# A nanobody against an archaeal radical SAM domain protein

Let's begin with a tryptophan, on a loop near the start of our target, an archaeal radical SAM domain protein. Every structure and binding outcome here was computed rather than measured.

The target: MNWAFKVIRVRCETALSRSGLPGLDYALNPYTGCAHACIYCYARMYTRNREVSENWGSIVLVKENIVDVLKREVSTHPRGTVGVGTVTDAYQPVEAVYRLTRRSLELLLKHGFHASIQTKNPLILRDIDILTRYRGLVDVGFTVTTLDSEVSRFIEPRAPPPGARVRALEKLSEEGIPVWVFYGPIIPGLNSDEATIEGIIELSRRLNATLYYDPLHVKKFMETPGHALYTYAGRIREEWRSVERKIREECRKLGVVCKPGFANG

The starting nanobody: QVQLVESGGGLVQPRGSLRLSCAASGFVSDIIVMSWYRQAPGKEREMVSTIVVGYDLTNYSDSVKGRFTISRDNAKNTVYLHMNSLKPEDTAVYYCNAFSSDDDPWGQGTQVTVSS

Co-folded model of the target and the binder:
């Protein structure tokens, strides 16, 4: 059964926006909204289009002219690090059709910008040719919230399954592309069991990848009765310290560099 | 580990119709995108149409828009290319491609010939 959603073509005035995130000079977001429909996605809080934010997962805006805008900006903007897909997943399903992320990456990398890419989608492997050509100017992180397909289907109903994400990470690593793992959001009672913690840290060890981790930060849209995560807020407050302790202990044991996500830059 | 088998090619008259099929087998659960490409003698292989698995998302080259339709039967893991208003320029070997986290296989191709 196909996921029904709406795609709307829009025009943008800027391609590179200034970023407030640590380690990033710019952000590039070819799309608004995300068809992965993750129930925890914080990006909806940063989405000004109310129709998209209120119908998260059901509407995606495609910035059809973003590559033309970017062509001008790469000639005038100081070089720096660009977060690709900071409030959307730049490799979500629409990217397979519109290729705006690929075309943007080609321009950025050709002009000496560093691209930092975070995704849940193995579609990024389509672009391994340009990532390997510019290996010194890229890094790629995958969100791996869990290794359990059932948990993933619950919190990330339209995102690729965990196994596919792991295989994509392994292929990128085999090609010498710098990779990292984002284990988050961590929701005690769903994806915080010892097997999950140990498995994701072992994945990071095997890949020689830094692990970033972050608990679920409860947002206003989750505090609505009927939201799937509504009842988990209390568990986070009560259980997070124990979960984080286990993460730190396992990281130390295996020699994996592990950092809290979204720490001050 | 994904195998693709195309069928449905043949000889047709101009303005005729054909339906191509591409059946996927093996490790099909991770397929993200399925596509039709074609290659005419002396030319490079070119994209004809693309469909994103699990979504109502399709794309067509300009040369086939309005004449060709791609569709997928999710239960059979089979992609179809419905070709209408065929022209001699459509003569080519048509290839199916699947893209997944695991591999990017091609079928062996099926010949479509539109008489001139």
């Amino acid at each position: 059964m196909n996921w029904a959603f709406k795609v709307i073509r829009v025009r943008c005035e800027t391609a590179l926006s200034r970023s407030g995130l640590p380690g990033l000079d710019y952000a590039l977001n070819p799309y608004t909204g995300c068809a992965h429909a993750c129930i925890y996605c914080y990006a909806r809080m940063y989405t000004r289009n109310r129709e998209v934010s209120e119908n998260w997962g059901s509407i995606v805006l495609v910035k059809e002219n973003i590559v033309d805008v970017l062509k001008r900006e790469v000639s005038t903007h100081p070089r720096g690090t660009v977060g690709v897909g900071t409030v959307t997943d730049a490799y979500q399903p629409v990217e397979a059709v519109y290729r705006l992320t690929r075309r943007s990456l080609e321009l950025l990398l050709k002009h000496g910008f560093h691209a930092s890419i975070q995704t849940k989608n193995p579609l990024i492997l389509r672009d391994i040719d340009i990532l390997t050509r510019y290996r010194g100017l890229v890094d790629v992180g995958f969100t791996v919230t869990t290794l359990d397909s059932e948990v993933s289907r619950f919190i990330e109903p339209r995102a690729p399954p965990p196994g596919a994400r792991v295989r994509a990470l392994e292929k990128l690593s085999e090609e010498g592309i710098p990779v990292w793992v984002f284990y988050g959001p961590i929701i005690p009672g769903l994806n915080s069991d010892e097997a999950t913690i140990e498995g994701i840290i072992e994945l990071s060890r095997r890949l020689n990848a830094t692990l970033y981790y972050d608990p679920l930060h409860v947002k206003k849209f989750m505090e609505t009765p009927g939201h799937a995560l509504y009842t988990y807020a209390g568990r986070i407050r009560e259980e997070w310290r124990s979960v984080e302790r286990k993460i730190r202990e396992e990281c130390r044991k295996l020699g994996v560099v592990c950092k809290p996500g979204f720490a001050n830059g | 580990q994904v195998q693709l088998v195309e069928s449905g090619g043949g000889l047709v008259q101009p303005r005729g119709s054909l339906r191509l099929s591409c059946a996927a087998s093996g490790f099909v659960s991770d397929i993200i995108v399925m596509s039709w490409y074609r290659q005419a003698p002396g030319k490079e292989r070119e994209m004809v149409s693309t469909i994103v698995v699990g979504y109502d998302l399709t794309n067509y080259s300009d040369s086939v828009k309005g004449r060709f339709t791609i569709s997928r039967d999710n239960a059979k893991n089979t992609v179809y290319l419905h070709m209408n208003s065929l022209k001699p320029e459509d003569t080519a070997v048509y290839y199916c491609n699947a893209f997944s986290s695991d591999d990017d296989p091609w079928g062996q191709g099926t010949q479509v010939t539109v008489s001139s």

Numbering runs sequentially along each chain, without an antibody scheme. That tryptophan, the target's Trp3, shared a backbone hydrogen bond with the binder's CDR2 loop, which also touched target Phe5, Pro93 and Val97. CDR1 and CDR3 met helices carrying target Pro122, Leu125, Arg167 and Lys171. Each candidate was made from the best design so far, the incumbent.

## 1. Asp56Val and Leu57Pro

Versus the starting design, Asp56Val with Leu57Pro was predicted to bind far worse. In CDR2, Asp56 had hydrogen-bonded to target Asn2, and Leu57 had rested against target Phe5, Pro93 and Val94. The candidate could not be placed reliably. Proline may have distorted the loop, but the two effects were not separated.

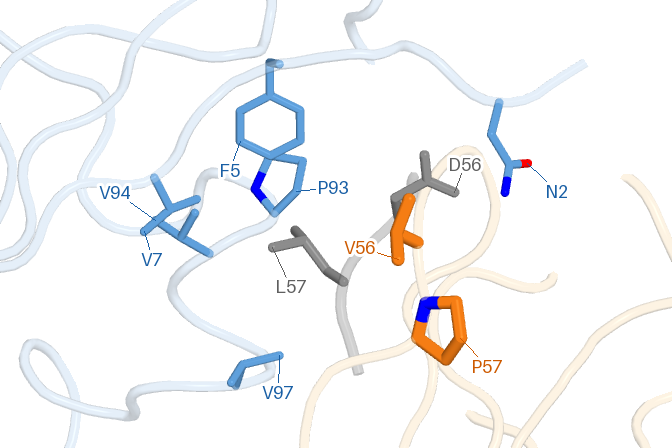
Asp56Val and Leu57Pro overlaid on the earlier pose, with old side chains gray, new ones orange, and target residues including Asn2, Phe5 and Pro93 blue. These views use one predicted model apiece and draw its polar contacts as dashes; a bond that most other predictions lack is treated as absent in the text.

## 2. Val33Phe and Phe99Leu

The candidate with Val33Phe and Phe99Leu was modelled as a much weaker binder. Val33 in CDR1 had only grazed target Ala96, while Phe99 in CDR3 had covered target Leu123, Leu125 and Arg126. Perhaps a ring at 33 lacked room, though no trustworthy pose emerged to show it.

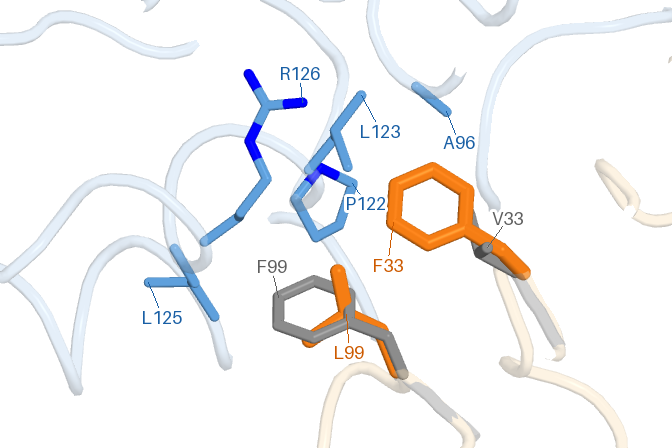
Val33Phe and Phe99Leu overlaid on the earlier pose, near target Ala96, Leu123 and Arg126.

## 3. Val52Ile and Leu57Gln

Introducing Val52Ile and Leu57Gln sharply lowered predicted affinity. Both original CDR2 residues had touched target Pro93, and the new placement was uncertain. A polar amide may have suited this greasy patch poorly, or isoleucine may have crowded it.

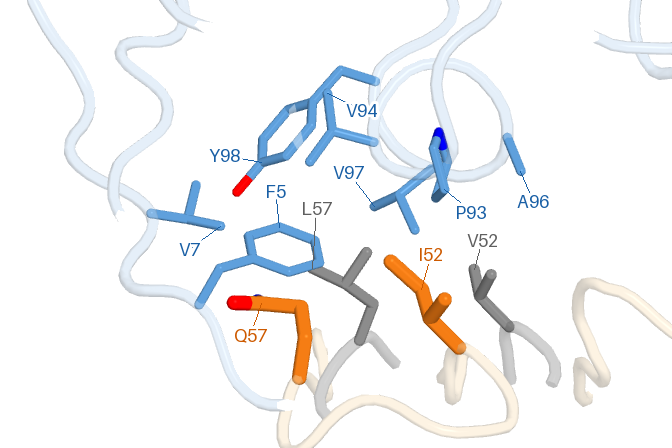
Val52Ile and Leu57Gln beside target Phe5, Pro93 and Val94.

## 4. Phe99Leu and Ser101Val

Phe99Leu with Ser101Val made the binder neither tighter nor looser in the prediction, so the starting design stayed. Leu99 kept only target Arg126. Val101 gave up a hydrogen bond with target Lys171 but added packing against target Leu125 and Arg167. Gains and losses may have cancelled, or both may have been small.

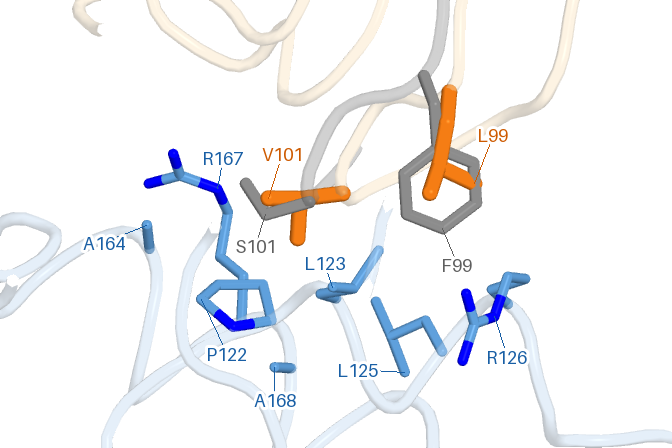
Phe99Leu and Ser101Val near target Leu125, Arg126 and Arg167.

## 5. Tyr55Phe and Asp104Thr

Per the model, Tyr55Phe with Asp104Thr probably boosted affinity, and both were carried forward. In CDR2, Tyr55 had hydrogen-bonded to target Asn2, Ala35 and Arg158. Phenylalanine lost those bonds and nestled among target Trp3, Ala35, Pro93 and Arg158. Perhaps the hydroxyl had not repaid the cost of leaving water. Position 104 made no lasting contact either way, but I cannot exclude its contribution.

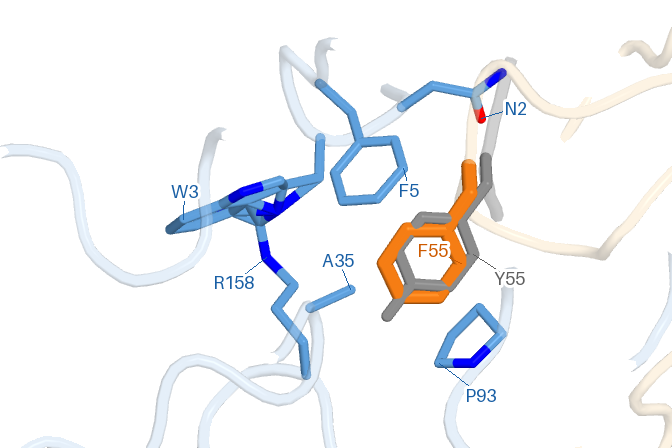
Tyr55Phe among target Trp3, Ala35, Pro93 and Arg158.

## 6. Gly54Arg

After Gly54Arg, the binder was expected to bind far more loosely. Gly54 had supplied that backbone bond to target Trp3. With arginine, no dependable arrangement appeared, possibly because the loop had no room for a side chain there.

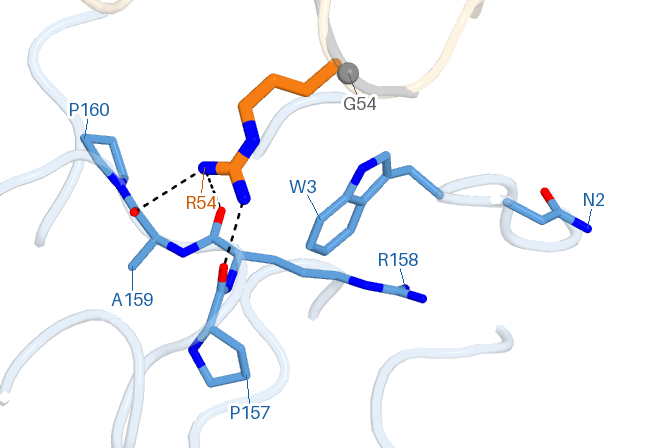
Gly54Arg near target Asn2, Trp3 and Arg158.

## 7. Ser101Ile and Asp103Gly

Versus the incumbent, Ser101Ile with Asp103Gly was predicted to bind better, and this candidate took over. Isoleucine kept serine's contacts with target Pro122 and Ala164 and added packing against Leu125, Arg167 and Lys171. Remember that arginine and lysine have hydrocarbon stems, which can welcome a nonpolar neighbour. That plausibly helped, although Asp103Gly, which removed a glancing contact with target Lys171, may also have mattered.

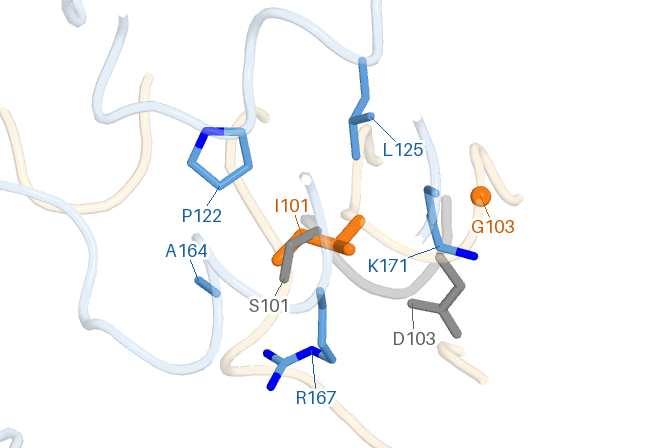
Ser101Ile and Asp103Gly with target Pro122, Leu125, Ala164, Arg167 and Lys171.

## 8. Phe99Leu

As a variant of the incumbent, Phe99Leu was modelled as about an equally effective binder, and was not kept. Leucine again held target Arg126 while releasing Leu123 and Leu125. Apparently the full aromatic ring was dispensable.

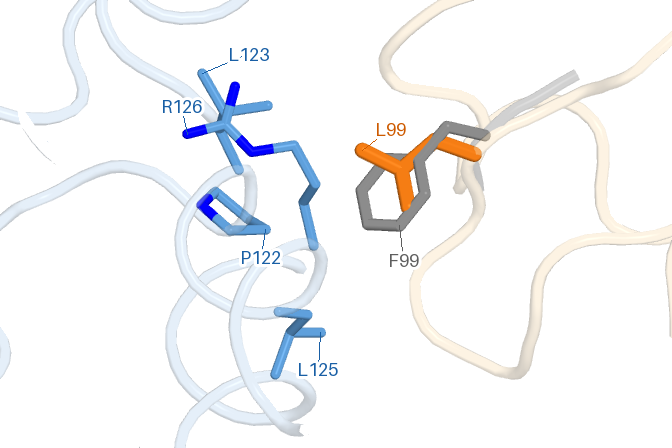
Phe99Leu beside target Leu123, Leu125 and Arg126.

## 9. Phe99Ala

Introducing Phe99Ala lowered predicted affinity. Alanine lost sustained contact with the target altogether, even with Arg126. Set beside leucine, this suggested that position 99 needed enough length to reach the helix.

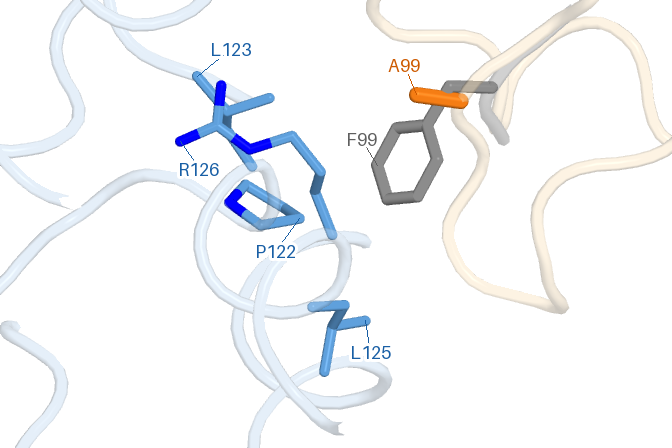
Phe99Ala beside target Leu123, Leu125 and Arg126.

## 10. Asp102Glu

Asp102Glu left computed binding about where it was, and the incumbent stayed. Either acid formed a salt bridge from CDR3 to target Lys171, whose flexible side chain presumably accommodated the extra carbon.

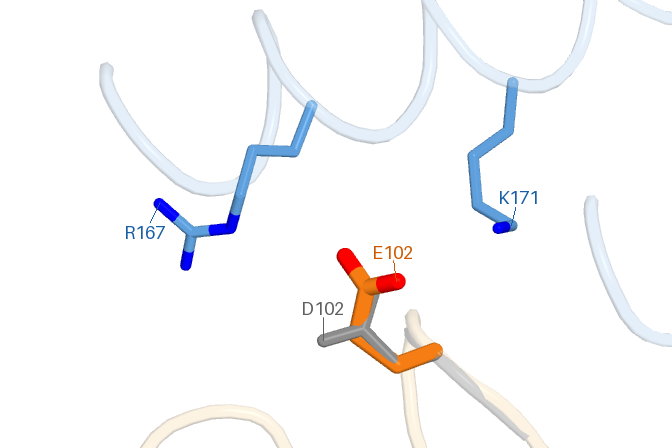
Asp102Glu near target Arg167 and Lys171.

## 11. Asp56Val

Per the model, Asp56Val probably raised affinity, giving us a new incumbent. Valine surrendered the hydrogen bond to target Asn2, kept the backbone bond to Trp3, and lay against Asn2, Trp3 and Ala4. The binder's Phe55 also regained target Ala35. Valine favors an extended backbone, which may have suited this pairing. Looking back, this made proline the likelier culprit in our first candidate.

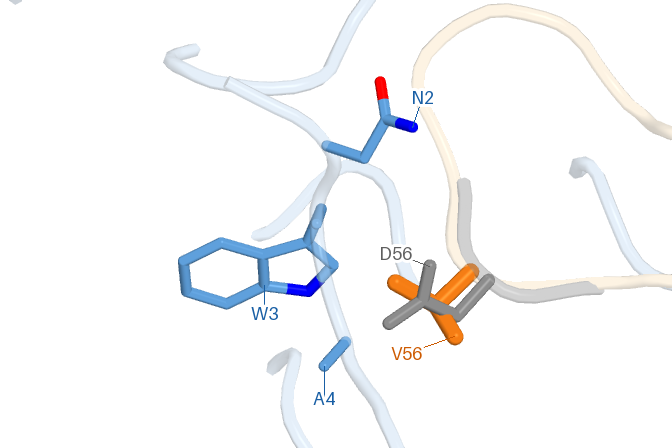
Asp56Val alongside target Asn2, Trp3 and Ala4.

## 12. Gly54Val and Asn59Lys

After Gly54Val and Asn59Lys, predicted binding was far looser. Val54 retained the bond to target Trp3, and Lys59 still touched target Val97. But the binder's Val56 lost its packing against target Trp3, and Leu57 left target Phe5 and Pro93. Bulk at 54 may have displaced CDR2, though the new charge could have contributed.

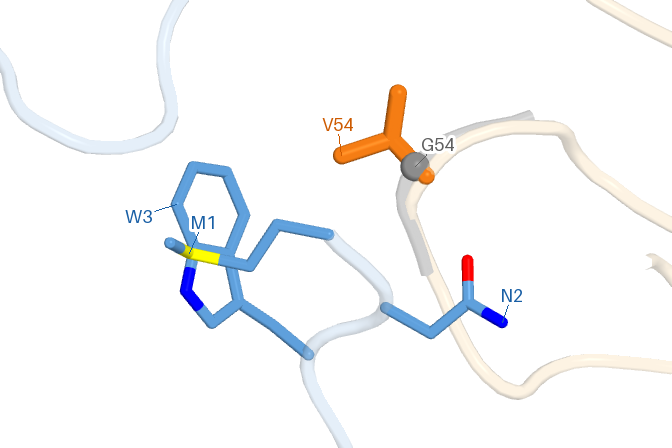
Gly54Val beside target Met1, Asn2 and Trp3.

## 13. Val56Leu and Phe99Trp

Versus the incumbent, Val56Leu with Phe99Trp was predicted to bind far worse. Leu56 stopped packing against target Trp3. Trp99 added target Pro122, while the binder's Ile32 lost target Leu123. Either larger side chain might have disturbed the fit.

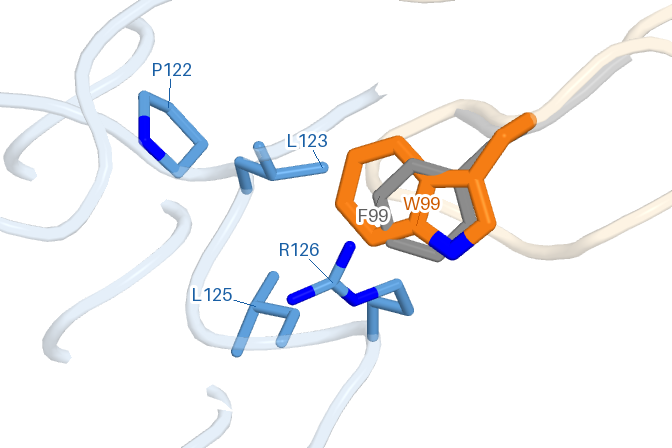
Phe99Trp near target Pro122, Leu123, Leu125 and Arg126.

## 14. Gly54Ala

The Gly54Ala candidate was modelled as a much weaker binder. The backbone bond to target Trp3 survived, yet the binder's Phe55 lost target Ala35, and its Leu57 lost target Phe5. Notice that a single methyl group did this. My inference is that the loop needed glycine's small size or its unusual backbone angles.

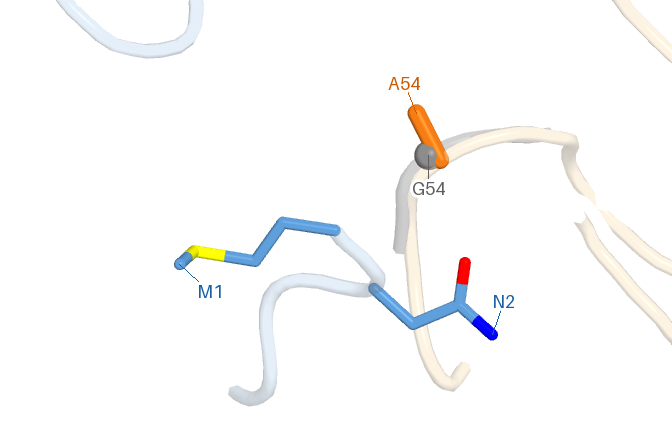
Gly54Ala beside target Met1 and Asn2.

## 15. Phe55Leu and Leu57Ile

Introducing Phe55Leu and Leu57Ile greatly reduced predicted affinity. Ile57 kept leucine's partners, but Leu55 held only target Trp3 and Pro93, and binder positions 54 and 56 lost their backbone bonds to Trp3. The ring may have braced the loop, or isoleucine's branching may have strained it.

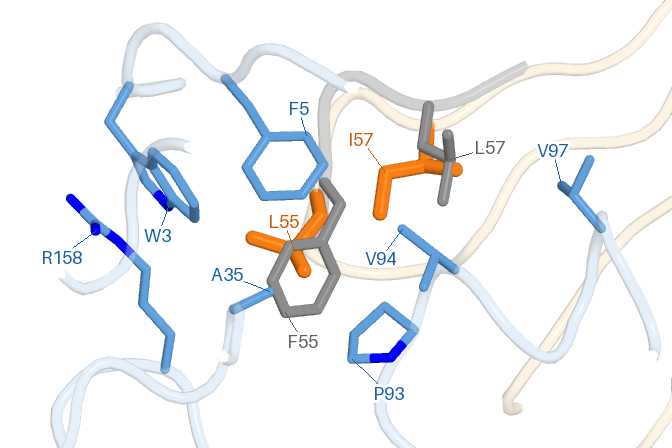
Phe55Leu and Leu57Ile among target Trp3, Phe5, Ala35 and Pro93.

## 16. Gly54Ile and Leu57Trp

Gly54Ile with Leu57Trp made a far looser binder in the prediction. Trp57 touched the same patch as leucine, but Ile54 now met target Pro160, and CDR2's backbone pairing with target Trp3 disappeared. That fitted a need for glycine, without clearing the tryptophan at 57.

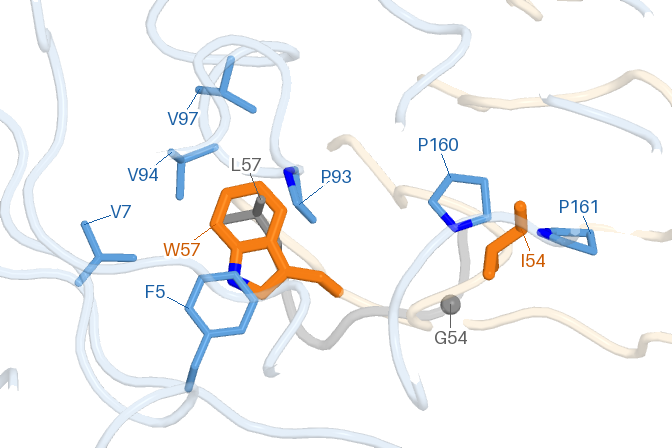
Gly54Ile and Leu57Trp near target Phe5, Pro93 and Pro160.

## 17. Asn59Asp and Ile101Leu

Per the model, Asn59Asp with Ile101Leu probably left affinity unchanged, and neither was kept. Asp59 still touched target Val97. Leu101 lost target Leu125 and Lys171, while the binder's Asp102 gained a salt bridge to target Arg167, perhaps compensating.

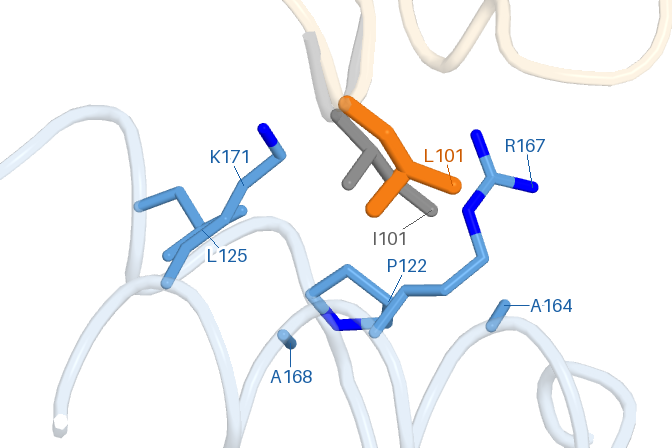
Ile101Leu among target Pro122, Leu125, Ala164 and Arg167.

## What this target wants

The best design was candidate 11, carrying Tyr55Phe, Asp56Val, Ser101Ile, Asp103Gly and Asp104Thr. It was predicted to bind far better than the start, with a confidently modelled interface.

Its sequence: QVQLVESGGGLVQPRGSLRLSCAASGFVSDIIVMSWYRQAPGKEREMVSTIVVGFVLTNYSDSVKGRFTISRDNAKNTVYLHMNSLKPEDTAVYYCNAFSIDGTPWGQGTQVTVSS

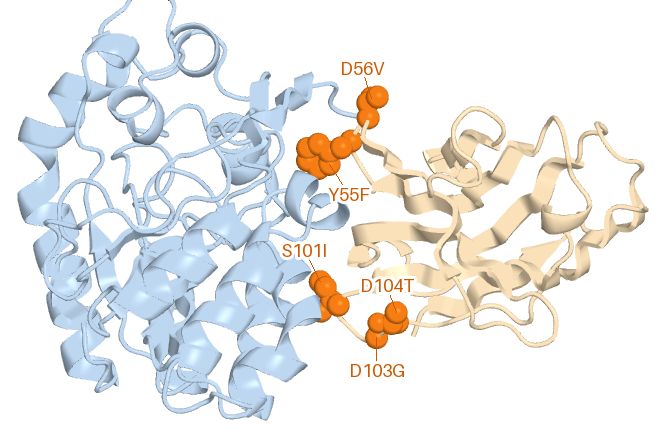
The whole complex, with the target pale blue, the binder pale orange, and side chains that differ from the start as orange spheres.

The predictions favored a CDR2 whose backbone paired with target Trp3, flanked by nonpolar side chains. In the binder, that meant glycine at 54, phenylalanine at 55, valine at 56, and leucine at 57 against target Phe5, Pro93, Val94 and Val97.

On the helices, they favored phenylalanine or leucine at binder position 99 and a branched hydrophobic residue such as isoleucine at 101, although 101 never changed alone. Binder acids at 30 and 102 paired with target Arg167 and Lys171.

They disfavored every candidate with a side chain at binder position 54, and also alanine at 99. Replacing Leu57, shrinking Phe55, or enlarging 33, 52, Val56 or Phe99 also fared badly, but only in paired substitutions, so those cautions are less certain.